The target, a transcriptional regulator from Micromonosporaceae (possibly one domain of it), has this sequence: MSEPDGFNRIIHSAGRLRVCAALSAAAEVEFSVLQNNVGLSASALSKQVHVLLDAGYVSQQRDPVDSRRIWLSLTGAGQAAYRGHLAALHAITGTDPTRQG

The starting binder, a nanobody of 125 residues, has this sequence: QVQLVESGGGSVQAGGSLRLSCAASGRTLSILAMAWFRQAPGKERENVAVIFLFEGLTYYAESVKGRFTISRDNAKNTVYLQMNSLKPEDTAVYYCAALVFSGDSDDDHGWALYWGQGTQVTVSS

Residues are numbered sequentially along each chain, not by an antibody scheme. The site spans two parts of the target. A helix carrying Y82, L86, L89, H90, I92 and T93 offers a largely nonpolar face to the binder's three CDR loops and adjacent framework. Nearer the target's N terminus, loop residues F7, H12 and S13 and helical residues A14, L17 and A21 meet CDR3 or CDR2. All structures and effects on binding come from computation, not experiment.

## Round 1: position 99

The mutation is L to K at position 99, in CDR3, where the leucine rests against target L89 and T93. It is predicted to be severely damaging. The variant cannot be placed reliably on the target, probably because lysine brings a charge into a nonpolar contact with nothing to compensate it.

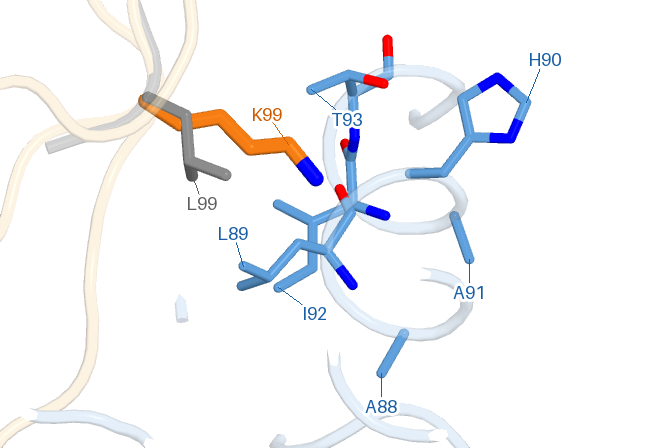
L to K at position 99, overlaid on the earlier pose near target L89, I92 and T93, with the old side chain gray, the new one orange and target residues blue. Each close-up shows one of several predicted models, with close polar atoms joined by dashes; the text goes by what most predictions agree on, which may be fewer bonds.

## Round 2: position 110

Binder G110, in CDR3, makes a hydrogen bond through its backbone to target H12. With G to S at position 110, the design scores far below the starting one, and no dependable binding mode emerges. Serine could in principle make the same bond, so the loop may need a backbone shape that glycine adopts more easily.

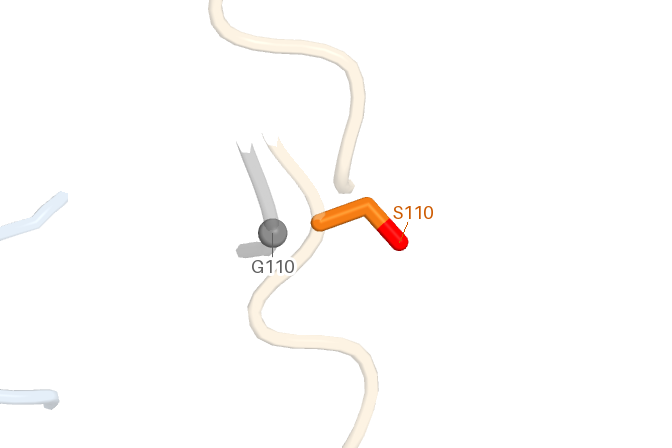
G to S at position 110, with no target residue near enough to show.

## Round 3: position 32

The mutation L to G at position 32 removes a CDR1 side chain that lies against target L89. This is predicted to destabilize the complex greatly. The binder's placement becomes uncertain, plausibly because glycine both removes nonpolar surface and loosens the loop.

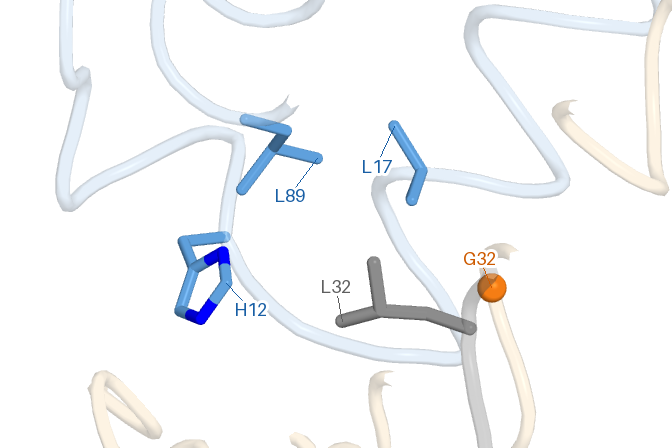
L to G at position 32, beside target H12, L17 and L89.

## Round 4: positions 32, 52 and 54

Three mutations come together: L to N at position 32, F to M at position 52 and F to R at position 54. Binder L32 touches target L89. In CDR2, F52 covers target L86, L89 and H90, and F54 meets target L17, Y82 and L86. The variant is expected to be a far weaker binder and has no convincing docked arrangement. Polar groups probably suit this leucine-rich surface poorly, though no single mutation can be blamed.

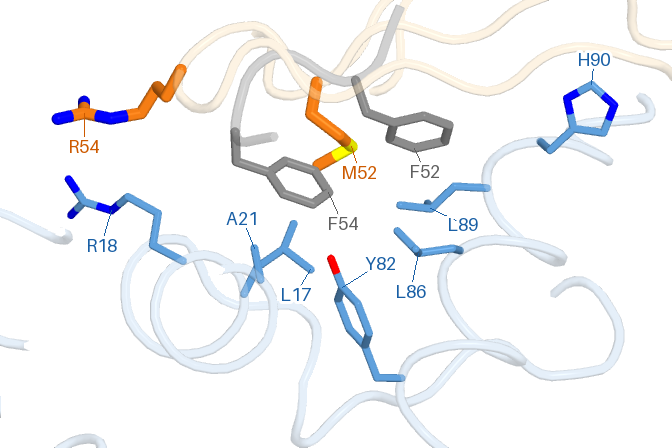
F to M at position 52 and F to R at position 54, among target L17, Y82, L86, L89 and H90.

## Round 5: positions 32 and 55

This round pairs L to I at position 32 with E to V at position 55. Binder L32 contacts target L89, while E55, in CDR2, lies against target A21 and Y82, hydrogen-bonds to Y82 and forms a salt bridge with R83. The pair is predicted to be advantageous and is carried forward.

Binder I32 only grazes target H12, L17 and L89, V55 retains just the contact with target A21, and binder F101 loses its packing against target L17. These thinner contacts do not explain the gain, but they suggest that the salt bridge is dispensable.

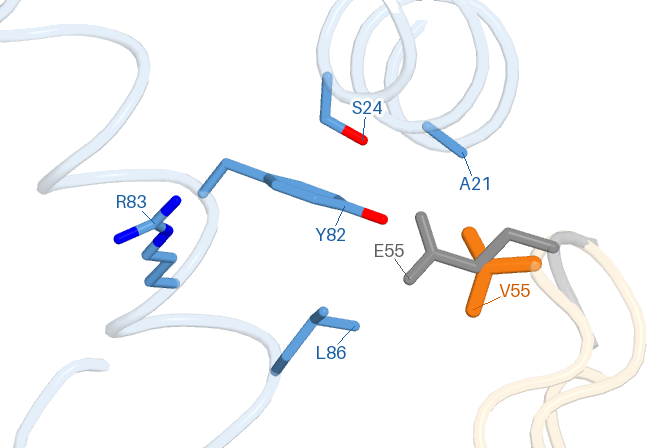
E to V at position 55, near target A21, Y82 and R83.

## Round 6: positions 29, 33 and 113

The mutations are L to S at position 29 and A to L at position 33, both in CDR1, and L to I at position 113, in CDR3. Beforehand, L29 brushes target R18, A33 has no consistent contact and L113 brushes target I92. The variant scores above the best design so far and replaces it.

The S29 backbone hydrogen-bonds to target R18, L33 reaches target L89 and T93, and I113 settles against target I92. Binder I32 and F101 gain packing against target L17, and V50 against target H90, while F52, V55 and W115 lose theirs against target H90, A21 and P97, respectively. Fuller nonpolar coverage of the helix is a likely benefit, although the mutations are not tested separately.

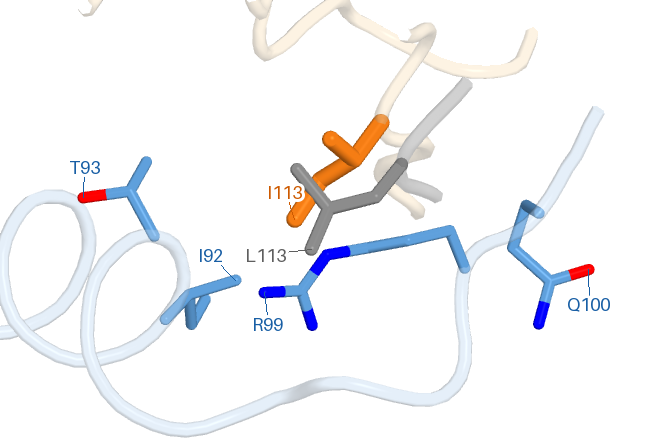
L to I at position 113, with target I92, T93, R99 and Q100.

## Round 7: position 56

The mutation G to D at position 56 alters a CDR2 residue with no persistent target contact. It is predicted to stabilize the complex and is kept. The aspartate finds no steady partner either, and binder I32 and L99 lose packing against target L17 and T93, respectively. The contacts leave the gain unexplained; an effect on loop shape is possible.

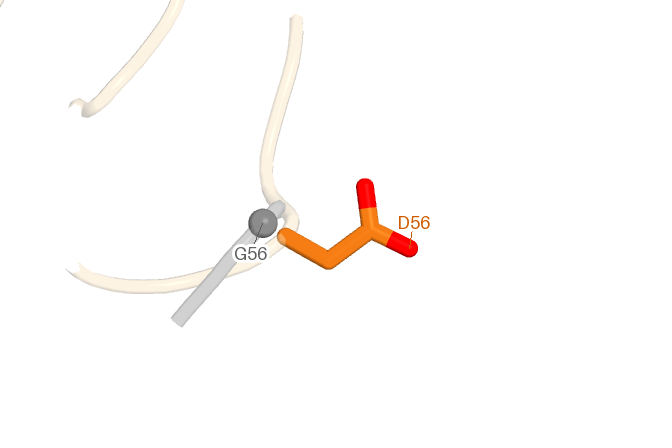
G to D at position 56, with no target residue within drawing range.

## Round 8: positions 54, 112 and 113

Here F to Y at position 54 joins A to P at position 112 and I to N at position 113. Binder F54 sits against target L17, A21 and L86, A112 has no regular partner, and I113 skims target I92, P97 and R99. The combination is predicted to be highly damaging.

The binder shifts, with Y54 now against target A14, L17 and R18. Binder P112 makes no lasting contact, N113 only grazes target I92, and D106 loses a hydrogen bond to target Q48. Added polarity at two nonpolar positions, or a proline constraining CDR3, could be responsible.

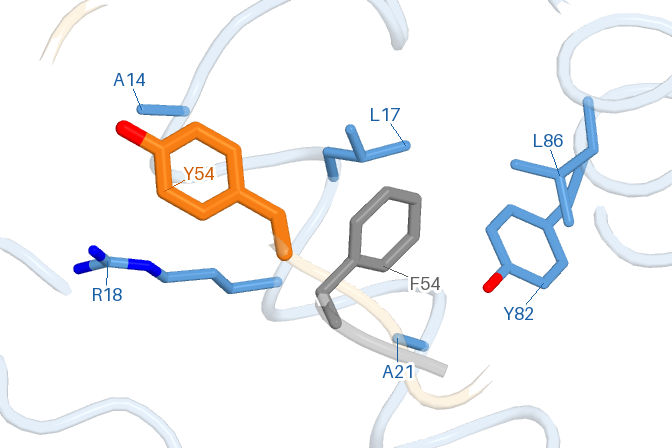
F to Y at position 54, among target A14, L17, R18, A21 and L86.

## Round 9: positions 106 and 108

CDR3 receives D to M at position 106 and D to N at position 108. Binder D106 hydrogen-bonds to target Q48 and, through its backbone, to target R16; D108 lightly touches target H12. The pair is predicted to be tolerated, scoring about level with the best design so far, and is not adopted. Binder M106 lies against target A14, and N108 brushes target H12 and S13. The new packing may offset the lost bonds, or those bonds may contribute little.

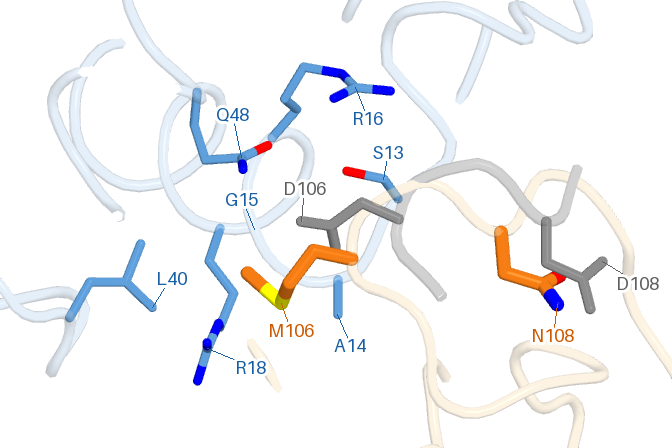
D to M at position 106 and D to N at position 108, near target S13, A14, R16 and Q48.

## Round 10: positions 33, 109 and 113

The mutations are L to A at position 33, H to D at position 109 and I to L at position 113. Binder L33 covers target L89 and T93, H109 in CDR3 rests on target R9 and hydrogen-bonds to its backbone, and I113 skims target I92, P97 and R99. A much weaker binder is expected.

Neither A33 nor D109 holds a target contact, and L113 lies against target Q100. Binder F52 regains target H90, but framework F37 loses target T93. Undoing two mutations from round 6 probably thins the packing on the helix, though the aspartate may also contribute.

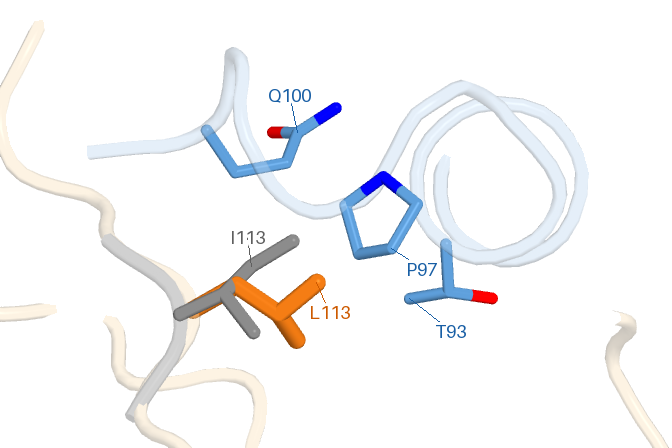
I to L at position 113, with the old binder overlaid on the new pose near target T93, P97 and Q100.

## Round 11: positions 99, 102 and 109

CDR3 takes L to I at position 99, S to A at position 102 and H to E at position 109. Binder L99 contacts target L89, S102 has no steady partner, and H109 engages target R9. Together the mutations are predicted to be advantageous, and all are retained.

Binder I99 now meets target I92, A102 remains out of steady contact, and E109 only skims target E3, F7, R9 and H12. Binder F52 picks up target H90 as L33 loses target T93. Isoleucine may fit the helix better, but its share is not isolated. The histidine's hydrogen bond appears unnecessary.

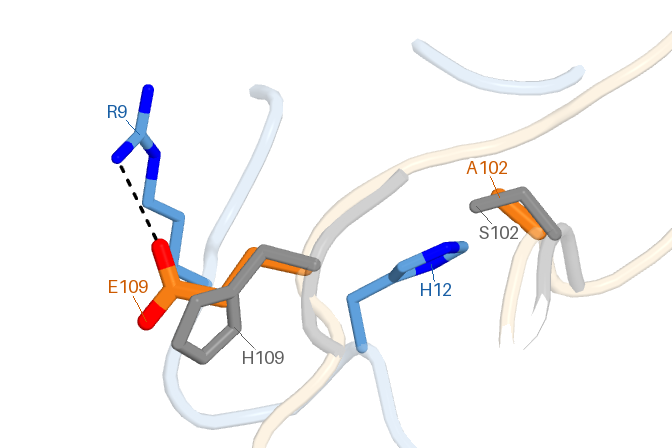
H to E at position 109 and S to A at position 102, with target R9 and H12.

## Round 12: positions 32, 50 and 101

This round combines I to L at position 32, V to I at position 50 and F to Y at position 101. Binder I32 touches target L89, V50 in CDR2 meets target H90 and T93, and F101 in CDR3 spans target H12, S13, A14 and L17. The result scores far below the best design so far.

Binder L32 makes only glancing contacts, I50 keeps the valine's partners, and F52 loses target H90. Binder Y101 hydrogen-bonds to the backbone of target S13 and A14 but leaves L17. The new bonds may not repay the lost packing and the cost of removing water from a hydroxyl group.

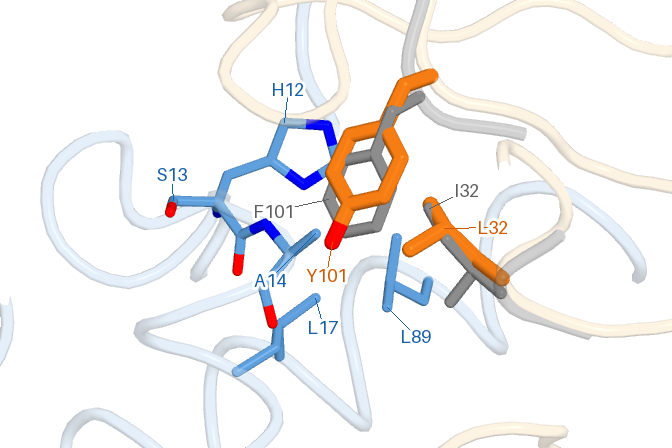
F to Y at position 101 and I to L at position 32, beside target H12, S13, A14, L17 and L89.

## Round 13: positions 54 and 113

The mutations are F to W at position 54, where phenylalanine now lies against target L17 and R18, and I to V at position 113, where isoleucine grazes target I92. The variant is expected to be a weaker binder and is set aside. Binder W54 keeps the same partners, while V113 contacts target P97. The larger ring may add bulk without useful contact, or valine may cover target I92 less well.

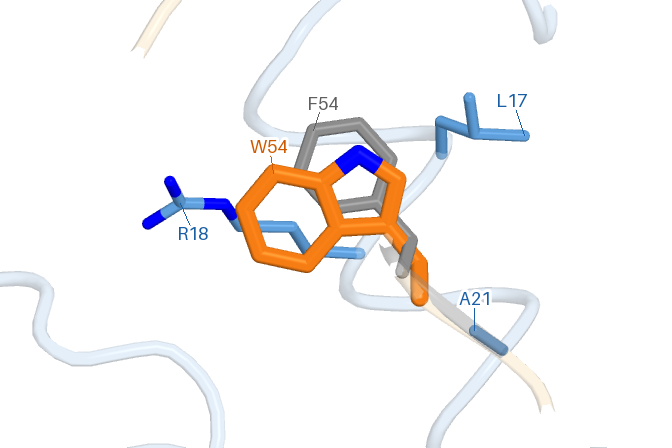
F to W at position 54, next to target L17, R18 and A21.

## Round 14: position 106

The mutation D to T at position 106 replaces a residue that hydrogen-bonds to target Q48. It is predicted to be roughly neutral, and the design keeps its aspartate. Binder T106 has no persistent contact, and W111 loses its packing against target M1. Together with round 9, this suggests that the bond to target Q48 adds little, perhaps because water competes for it.

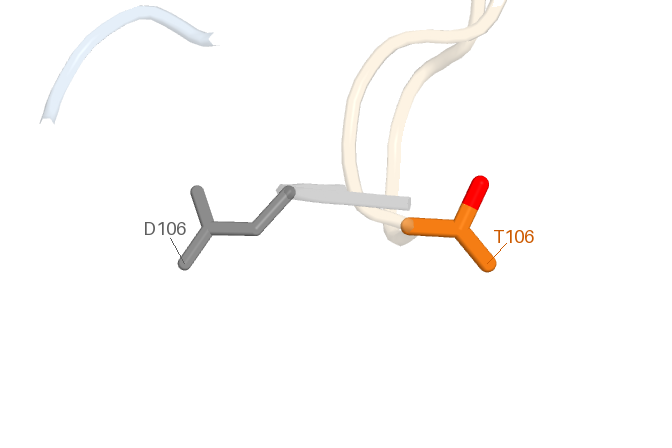
D to T at position 106, with the old binder overlaid on the new pose and no target residue close enough to show.

## Round 15: positions 33 and 57

Here L to R at position 33 accompanies L to M at position 57. Binder L33 rests on target L89, and L57, in CDR2, just reaches target L86. The pair is predicted to destabilize the complex severely, and no reliable placement is found. A long, charged arginine facing the nonpolar helix is the likelier cause, although the methionine is not tested alone.

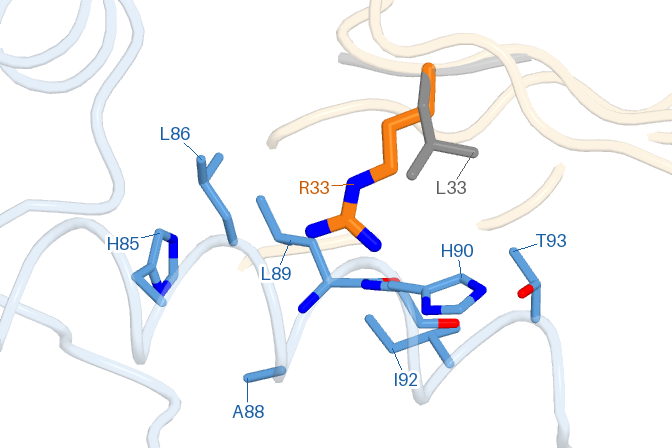
L to R at position 33, overlaid on the earlier pose near target L86, L89, I92 and T93.

## Round 16: positions 33 and 99

The mutations L to I at position 33 and I to E at position 99 alter residues that contact target L89 and I92, respectively. The variant scores far below the best design so far, and its binding mode is unresolved. As with lysine in round 1, a charge at position 99 is probably costly to bury, though the changed branching at position 33 may also matter.

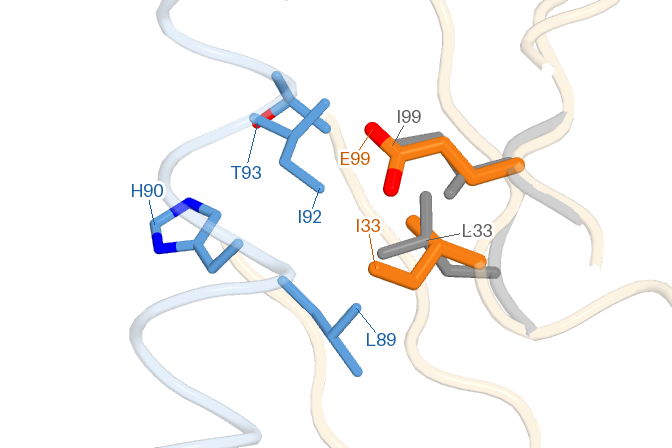
I to E at position 99 and L to I at position 33, overlaid on the earlier pose beside target L89, H90, I92 and T93.

## The resulting design

The best design overall comes from round 11 and scores far above the start, with a confidently predicted interface. It carries S29, I32, L33, V55, D56, I99, A102, E109 and I113 from rounds 5, 6, 7 and 11.

Its sequence is: QVQLVESGGGSVQAGGSLRLSCAASGRTSSIILMAWFRQAPGKERENVAVIFLFVDLTYYAESVKGRFTISRDNAKNTVYLQMNSLKPEDTAVYYCAAIVFAGDSDDDEGWAIYWGQGTQVTVSS

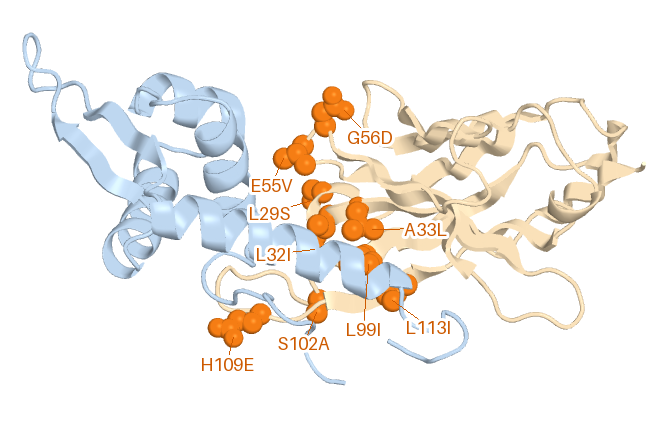
The whole final complex, with the target pale blue, the binder pale orange and side chains that differ from the start as orange spheres.

The predictions favor close nonpolar coverage of the target helix from L86 to T93. Binder I32, L33, V50 and I99 supply aliphatic side chains, and F37, F52, Y59 and W111 supply aromatic ones, while framework R45 and W115 meet target P97. Around target L17, phenylalanine is favored at binder positions 54 and 101, although its replacements appear only alongside other mutations. Glycine is preferred to serine at position 110, where the backbone bonds to target H12, and aspartate is preferred to glycine at position 56 despite making no steady contact.

The predictions disfavor charge at binder position 99 and probably 33, loss of the side chain at 32, and, less certainly, larger or more polar rings at 54 and 101. Polar contacts from positions 55, 106 and 109 appear dispensable, so the modelled preference is for well-fitted hydrophobic packing over additional hydrogen bonds or salt bridges.